Redesigning a nanobody against a TonB C-terminal domain-containing protein

Our target is a TonB C-terminal domain-containing protein from Bacteroidota, and the binder is a nanobody, with both chains numbered sequentially.

Target sequence: MSDGEYMDTTSGNNEQCKEVNTYYYSVGGKYPESSSSLLKEAQIFLEKNSKTYSNNGYITFRFRINCDGKMMKKVQVLQTDENYKTNHFDKMFVNELFSFIKILDKWKIAKTKKDEPYSYITFITFKIKNGKVINIIP

Starting nanobody: QVQLVESGGGLVQAGGSLRLSCAASGSSSIFLVMGWYRQAPGKQRELVAAIYLGGTIDYADSVKGRFTLSRDNAKNTVYLQMNSLKPEDTAVYYCNVYNSKEYWGQGTQVTVSS

Folding the sequences together gives this model.
């Protein structure tokens, strides 16, 4: 998986759904599992195919949740060291984290005061120490 | 703890310009997202512009081409240059930053007279 965006070859927009440039925290759209529960799930998911890694830092996936609550295909990946400077992790490790993100299916549907659904931007950040996920934000 | 200091609001005639500034103090951390929201009386707070750590900038459609967002990571400061202002830009503008927690400024009034 590249460090850049995935581009949907068909379309970035849902024609039934208003696309709004807003972030999850402005619409109460945090993924509904606690950070500690999600962390345990991620650790279990990664154990099946884990290789030994030693890198420290952060991996953030930034993507849009469609008005039907599903993750859209355009995903940006930001990778940094522990001091938030650009860095790159092993591609297989990043791909495993991305695979975990893709199975999350409880995203909230954002709605206007008129009960009209719309899309929003979210992200999940993994804190990595000695090649292990030690925290998930949010 | 993080404190946000907003400046640059005020009264301006339509077609004019203002530059908003928001400095984050009390933290040496770099923020993943920095930006501005606005809220007009009787309306929902809406995103105006936000800049992500990787340099991606999201603008509301209503401000594209008129507003420019930039950040100075060394100063933990985000700037909003607002040109060609319209009466519909009248609102309280709130600085918003995020790293592992969300922080909001107290808001600065922007009033655009016709």
């Amino acid at each position: 998986m590249s460090d850049g965006e995935y581009m949907d070859t068909t379309s970035g927009n849902n024609e039934q759904c208003k696309e709004v440039n807003t972030y999850y925290y402005s619409v109460g759209g945090k993924y509904p599992e606690s950070s500690s529960s999600l962390l345990k799930e991620a650790q279990i998911f990664l154990e099946k195919n884990s290789k030994t890694y030693s890198n420290n830092g952060y991996i953030t996936f930034r993507f849009r949740i469609n008005c039907d609550g599903k993750m859209m295909k355009k995903v940006q990946v930001l990778q940094t060291d522990e001091n938030y400077k650009t860095n790159h992790f092993d591609k297989m490790f990043v791909n495993e984290l991305f695979s975990f993100i893709k199975i999350l299916d409880k995203w909230k549907i954002a709605k206007t005061k008129k009960d009209e659904p719309y899309s929003y931007i979210t992200f999940i950040t993994f804190k990595i120490k000695n090649g292990k996920v030690i925290n998930i934000i949010p | 703890q993080v404190q946000l200091v907003e400046s640059g609001g005020g009264l301006v005639q339509a077609g004019g310009s203002l530059r908003l500034s928001c400095a984050a103090s009390g933290s040496s951390s770099i923020f993943l997202v920095m930006g501005w929201y606005r809220q007009a009386p009787g309306k929902q707070r809406e995103l105006v512009a936000a800049i992500y750590l990787g340099g991606t900038i999201d603008y509301a459609d209503s401000v594209k081409g008129r507003f420019t967002l930039s950040r100075d990571n060394a100063k933990n400061t985000v700037y909003l240059q607002m040109n060609s202002l319209k009466p519909e830009d009248t609102a309280v503008y709130y600085c918003n930053v995020y790293n592992s927690k969300e922080y909001w400024g107290q808001g600065t009034q922007v009033t655009v007279s016709s």

Nothing you are about to hear has been tested at the bench: the structures and the effects of the substitutions alike are model predictions.

The first variant carried three substitutions in the nanobody: Val33 to Leu in CDR1, and Leu53 to Ala and Asp58 to Gly in CDR2. Together they were predicted to destabilize the complex, so the starting nanobody remained the working design. The model could not place either version reliably on the target, so we have no contacts to explain the result. Chemically, Leu53 lost most of its greasy side chain, and Asp58 lost its side chain and negative charge.

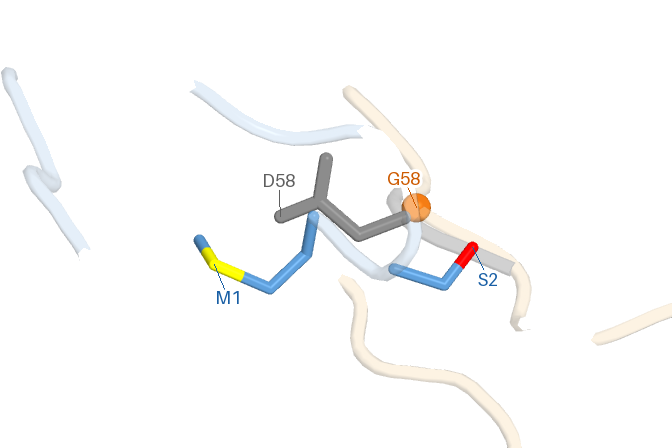
Close-up of Asp58 to Gly, with the old side chain gray, the new one orange and target residues Met1 and Ser2 blue; the old binder is laid onto the new pose. Here and below, any dashes link polar atoms that lie close in one sampled model; the text follows the consensus of the predictions, so the two can differ.

Next came Val33 to Phe, Gly54 to Met and Asp58 to Tyr, the last two in CDR2. This variant too was predicted to destabilize the complex, and the working design stayed as it was. All three substitutions added bulk, and the one at 58 also exchanged a charge for an aromatic ring. With no dependable pose before or after, we can't say which of them mattered.

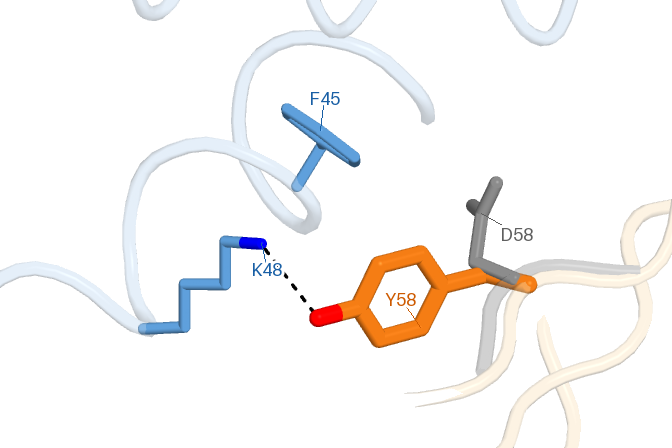
Close-up of Asp58 to Tyr, showing target residues Phe45 and Lys48, with the old binder laid onto the new pose.

The third variant combined Ile30 to Gly and Met34 to Ser in CDR1 with Asp58 to Asn in CDR2. The prediction was again a destabilized complex, and nothing was carried forward. Asn is close to Asp in size but has no charge, while the two CDR1 substitutions removed nonpolar surface. Any of these could have contributed, and the uncertain modelled placement doesn't separate them.

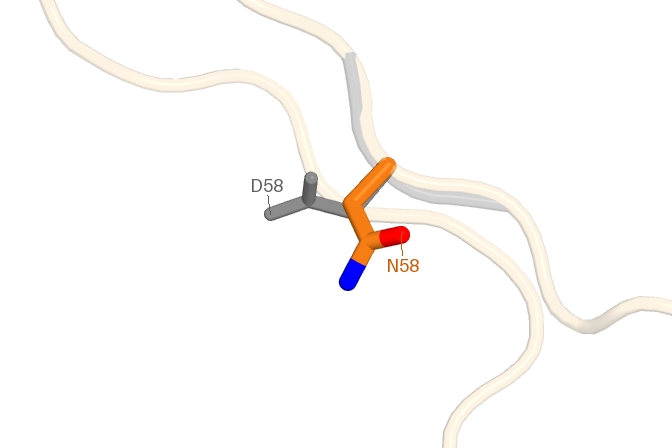
Close-up of Asp58 to Asn, with the old binder laid onto the new pose and no target residue close enough to be drawn.

Then Ile30 to Leu, Thr56 to Val in CDR2 and Tyr98 to Phe in CDR3 were tried together. The complex was predicted to be about as stable as before, and the working design was kept. These were gentle changes: one aliphatic side chain for another, and two hydroxyl groups removed. The model still offered no trustworthy contacts to interpret.

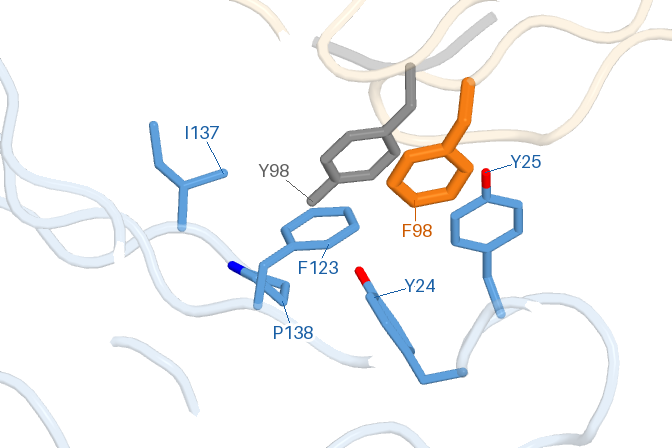
Close-up of Tyr98 to Phe, with target residues Tyr24, Tyr25, Phe123, Ile137 and Pro138.

The following variant brought Thr56 to Ser, Asp58 to His and, in CDR3, Glu102 to Asp. It was predicted to destabilize the complex and was set aside. Here Asp58 gave up its negative charge, whereas Glu102 kept its charge on a shorter side chain. The poses were too uncertain to assign the loss to any one position.

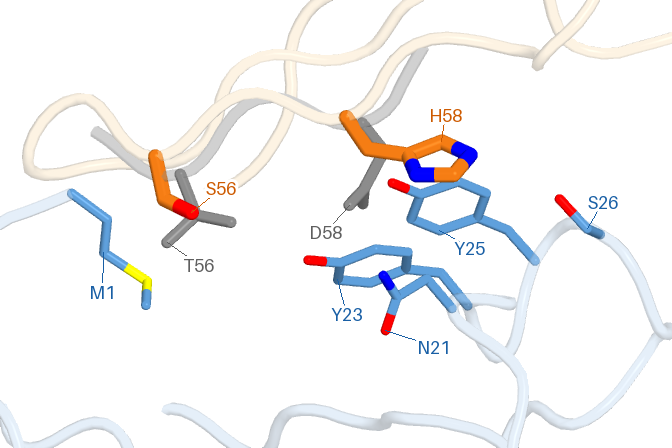
Close-up of Asp58 to His and Thr56 to Ser, showing target residues Met1, Asn21, Tyr23, Tyr25 and Ser26, with the old binder laid onto the new pose.

Staying in CDR3, the next variant paired Tyr98 to Val with Ser100 to Gly. It too was predicted to destabilize the complex, leaving the working design unchanged. Val is much smaller than Tyr and has no ring, and Gly can make a loop more flexible. Which of the two hurt is unknown, since no reliable contacts were modelled.

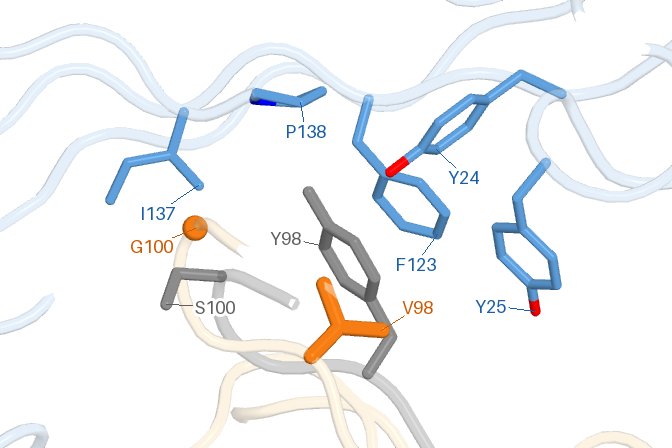
Close-up of Tyr98 to Val and Ser100 to Gly, with target residues Tyr24, Tyr25, Phe123, Ile137 and Pro138.

Now take Tyr52 to Leu and Thr56 to Val in CDR2, with Tyr98 to Phe in CDR3. This variant was predicted to stabilize the complex, and it became the working design. It also gave us a usable pose. Leu52 sat against the target's Tyr23, Arg62 and Leu78; Val56 lay against Arg62, Gln76 and Leu78; and Phe98 nestled among Tyr24, Tyr25 and Phe123. Nonpolar side chains probably suit this largely greasy surface. Val56 and Phe98 had appeared together earlier without a gain, alongside Leu30, so Leu52 is a plausible contributor, though not an isolated one.

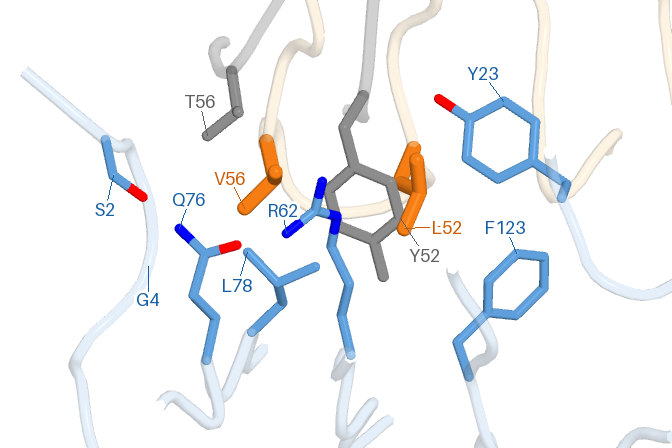
Close-up of Tyr52 to Leu and Thr56 to Val, with target residues Ser2, Gly4, Tyr23, Arg62, Gln76, Leu78 and Phe123.

On that background came Ile30 to Gly, Gly55 to Ser and Val56 to Ile. The predicted stability hardly moved, so the working design stood. Ile30 had been resting on the target's Tyr84, and Gly30 lost that contact. Ser55 came only loosely near Leu78, and Ile56 kept all of Val56's neighbors. Elsewhere, Leu47 gained Thr22 and Leu53 gained Leu78, while Leu52 let go of Tyr23 and Phe98 of Tyr24. These gains and losses may have roughly offset each other.

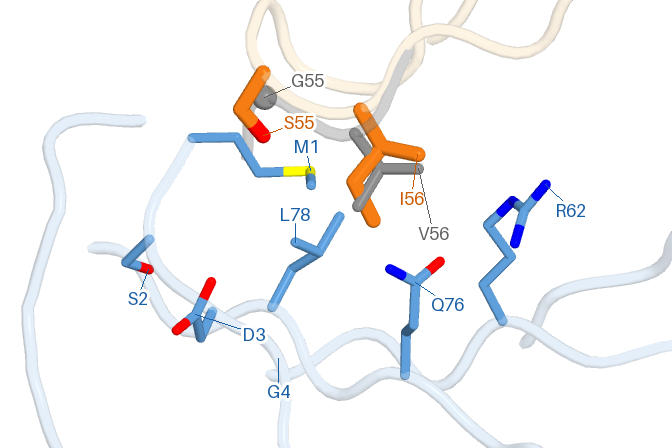
Close-up of Val56 to Ile and Gly55 to Ser, with target residues Met1, Ser2, Asp3, Gly4, Arg62, Gln76 and Leu78.

Two CDR2 substitutions followed, Gly54 to Arg and Asp58 to Arg. They were predicted to destabilize the complex strongly, and neither was kept. In the working design, Asp58 formed a hydrogen bond to the target's Tyr23 and a salt bridge with its Arg62, while Gly54 had only light contact with Leu78 and Thr80. Arg58 would set positive charge against positive charge at Arg62, a likely reason for the loss. The variant's own pose was unreliable.

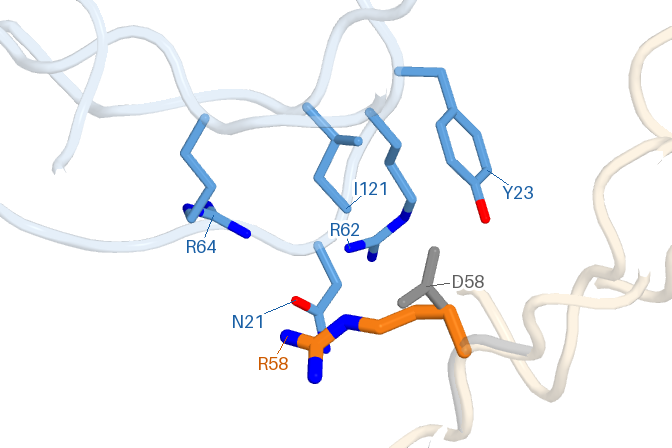
Close-up of Asp58 to Arg, with target residues Asn21, Tyr23, Arg62, Arg64 and Ile121, and the variant laid onto the earlier design's pose.

The next variant changed Leu52 to Ser, Asn96 to Leu and Phe98 to Ile, the last two in CDR3. It was predicted to destabilize the complex, and the working design held. Leu52 and Phe98 had both been well packed, while Asn96 only grazed the target's Tyr25. Ser is small and polar, so it probably couldn't replace Leu52's nonpolar contacts, but the three effects can't be separated.

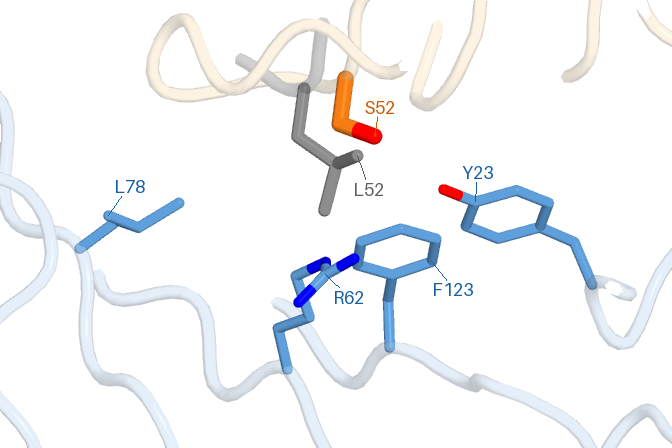
Close-up of Leu52 to Ser, with target residues Tyr23, Arg62, Leu78 and Phe123.

Gly54 to Tyr was then combined with Glu102 to Arg. The complex was predicted to be strongly destabilized, and the variant was dropped. Gly54 had been lightly placed near the target's Leu78 and Thr80, and Glu102 had leaned against Tyr25. One substitution introduced a large ring and the other reversed a charge; the contacts don't tell us which did the damage.

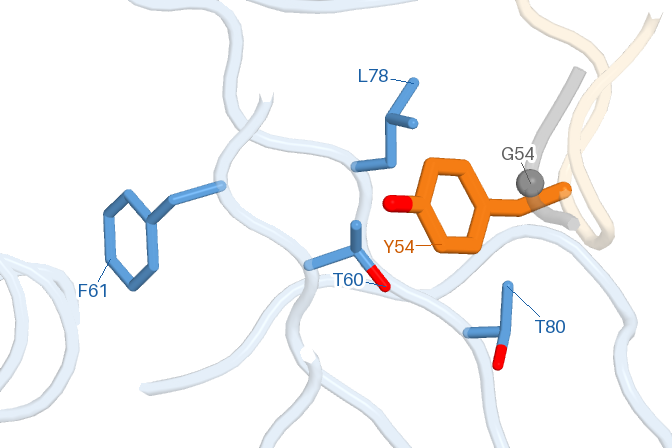
Close-up of Gly54 to Tyr, with target residues Thr60, Phe61, Leu78 and Thr80, and the variant laid onto the earlier design's pose.

Ile30 to Tyr came next, together with Ala50 to Pro in CDR2. This pair was predicted to destabilize the complex, so both were left behind. Ile30 had packed against the target's Tyr84, and the small Ala50 against Tyr23. Pro restricts the backbone, which may have disturbed CDR2, although the change at 30 could also have contributed.

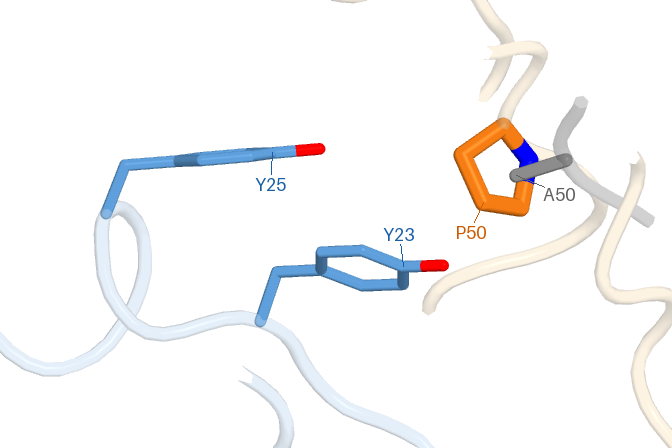
Close-up of Ala50 to Pro, with target residues Tyr23 and Tyr25.

Another variant joined Ile30 to Phe with Leu52 to Gln and Asp58 to Gln. It was predicted to destabilize the complex strongly, and the working design did not change. Leu52 had covered the target's Tyr23, Arg62 and Leu78, and Asp58 had held Tyr23 and Arg62. Gln is polar but uncharged, so it probably serves poorly in both places: too polar at 52, and unable to form the salt bridge at 58.

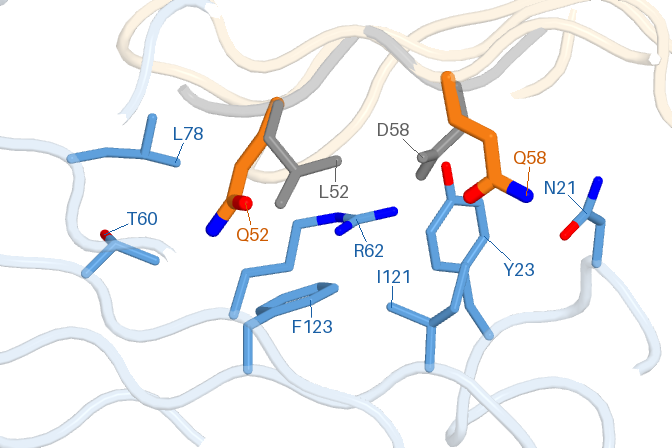
Close-up of Leu52 to Gln and Asp58 to Gln, with target residues Asn21, Tyr23, Thr60, Arg62, Leu78, Ile121 and Phe123, and the variant laid onto the earlier design's pose.

Consider next Gly54 to Val, Gly55 to Asp and, in CDR3, Asn99 to Tyr. The complex was predicted to be strongly stabilized, and this variant became the working design. Tyr99 now packed against the target's Ile137, where Asn99 had made no steady contact. Val54 sat loosely by Tyr84. Asp55 touched Asp3 despite their like charges, which is hardly an obvious benefit. Around them, Ile30's backbone gained a hydrogen bond to Tyr84, Tyr37's side chain gained one to the backbone of Tyr23, and Gln44 reached Lys113, while Leu52 left Tyr23. The new nonpolar contact from Tyr99 probably helped, but no substitution was tested alone.

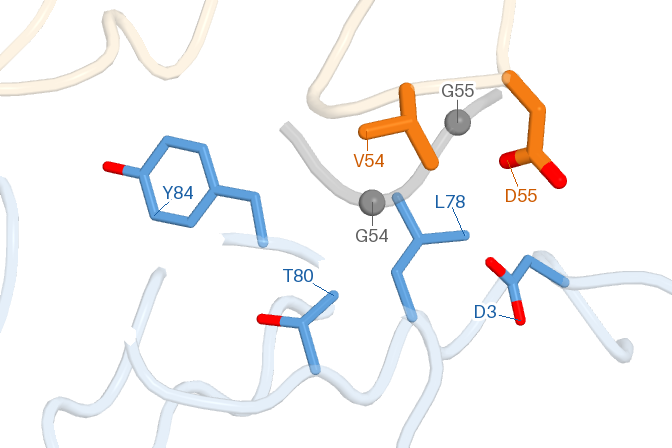
Close-up of Gly55 to Asp and Gly54 to Val, with target residues Asp3, Leu78, Thr80 and Tyr84.

Ala50 to Phe and Glu102 to Asp were then introduced together. They were predicted to destabilize the complex strongly, and neither was carried forward. Ala50 had fitted against the target's Tyr23, and Glu102 against Tyr25. Phe is far larger than Ala and may simply have been too big for that spot, though the shorter Asp102 can't be cleared of blame.

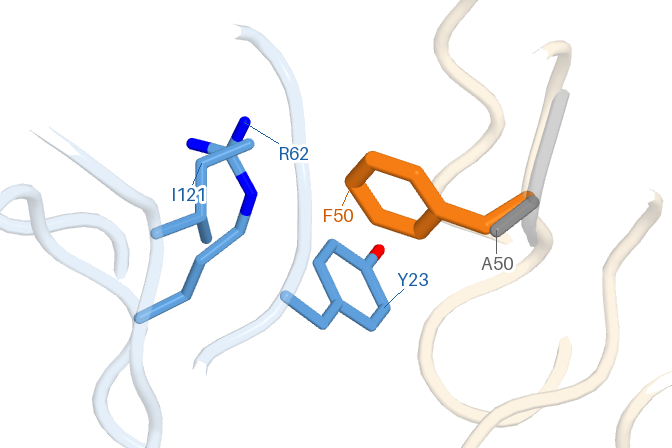
Close-up of Ala50 to Phe, with target residues Tyr23, Arg62 and Ile121, and the variant laid onto the earlier design's pose.

Ile30 to Trp in CDR1 was paired with Phe98 to Met in CDR3. The variant was predicted to stabilize the complex, and it replaced the working design. Trp30 still packed on the target's Tyr84 but lost the backbone hydrogen bond there. Met98 kept Tyr24, Tyr25 and Phe123 and gave up Ile137. Leu32 moved from Ile137 to Phe123, and Leu53 lost Tyr84. This tally doesn't clearly explain the gain; Trp's broad aromatic surface beside Tyr84 is one possible reason.

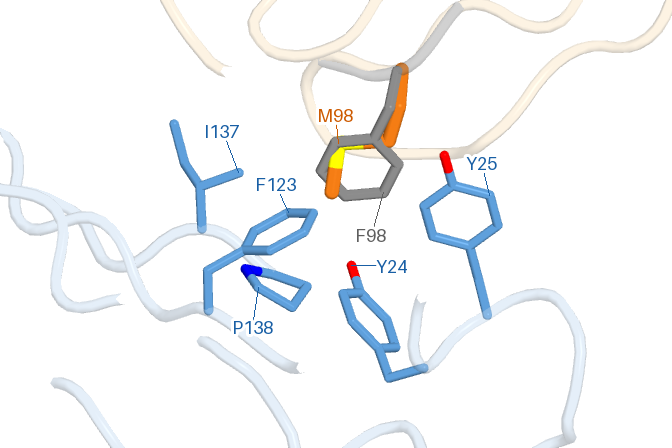
Close-up of Phe98 to Met, with target residues Tyr24, Tyr25, Phe123, Ile137 and Pro138.

That last variant was the best overall, predicted to be far more stable in complex than the starting nanobody, with a modelled interface of moderate confidence.

Final nanobody: QVQLVESGGGLVQAGGSLRLSCAASGSSSWFLVMGWYRQAPGKQRELVAAILLVDVIDYADSVKGRFTLSRDNAKNTVYLQMNSLKPEDTAVYYCNVMYSKEYWGQGTQVTVSS

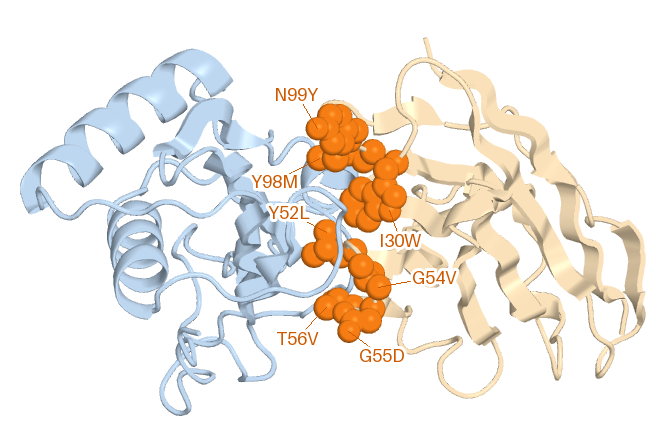
The whole final complex, with the target pale blue, the binder pale orange, and the side chains that differ from the start shown as orange spheres.

So what does this target want from a binder? The predictions favor nonpolar side chains over its patch of Tyr23, Tyr24, Tyr25, Leu78 and Phe123. On the nanobody, Leu52 and residue 98 carry much of that contact. Position 52 favors Leu; Ser and Gln appeared only in weakened variants. Position 98 accepts Phe or Met, whereas the branched Val and Ile came with losses. Val33 also packs here, and neither Leu nor Phe in its place accompanied a gain. At 56, Val works and Ile looks tolerated.

Amid all this grease, one charge stands out. Asp58 pairs with the target's Arg62 and hydrogen-bonds to Tyr23, and every variant that replaced it was predicted to be worse. Other changes were always present, but the pattern favors keeping Asp.

Ala50 is best left small, since Pro and Phe both came with losses. Glu102 is best left alone: Asp and Arg appeared only in weakened variants. Tyr99 is favored for its contact with Ile137.

Some positions call for more caution. At 30, Trp arrived with a gain, yet Tyr and Phe arrived with losses, so an aromatic ring is no guarantee. At 54, Val came with a large gain, while Met, Arg and Tyr did not. Asp55 shared that gain, but its closeness to the target's Asp3 leaves its own value in doubt. Above all, the predictions advise against placing positive charge beside Arg62, or polar, uncharged groups where Leu52 packs.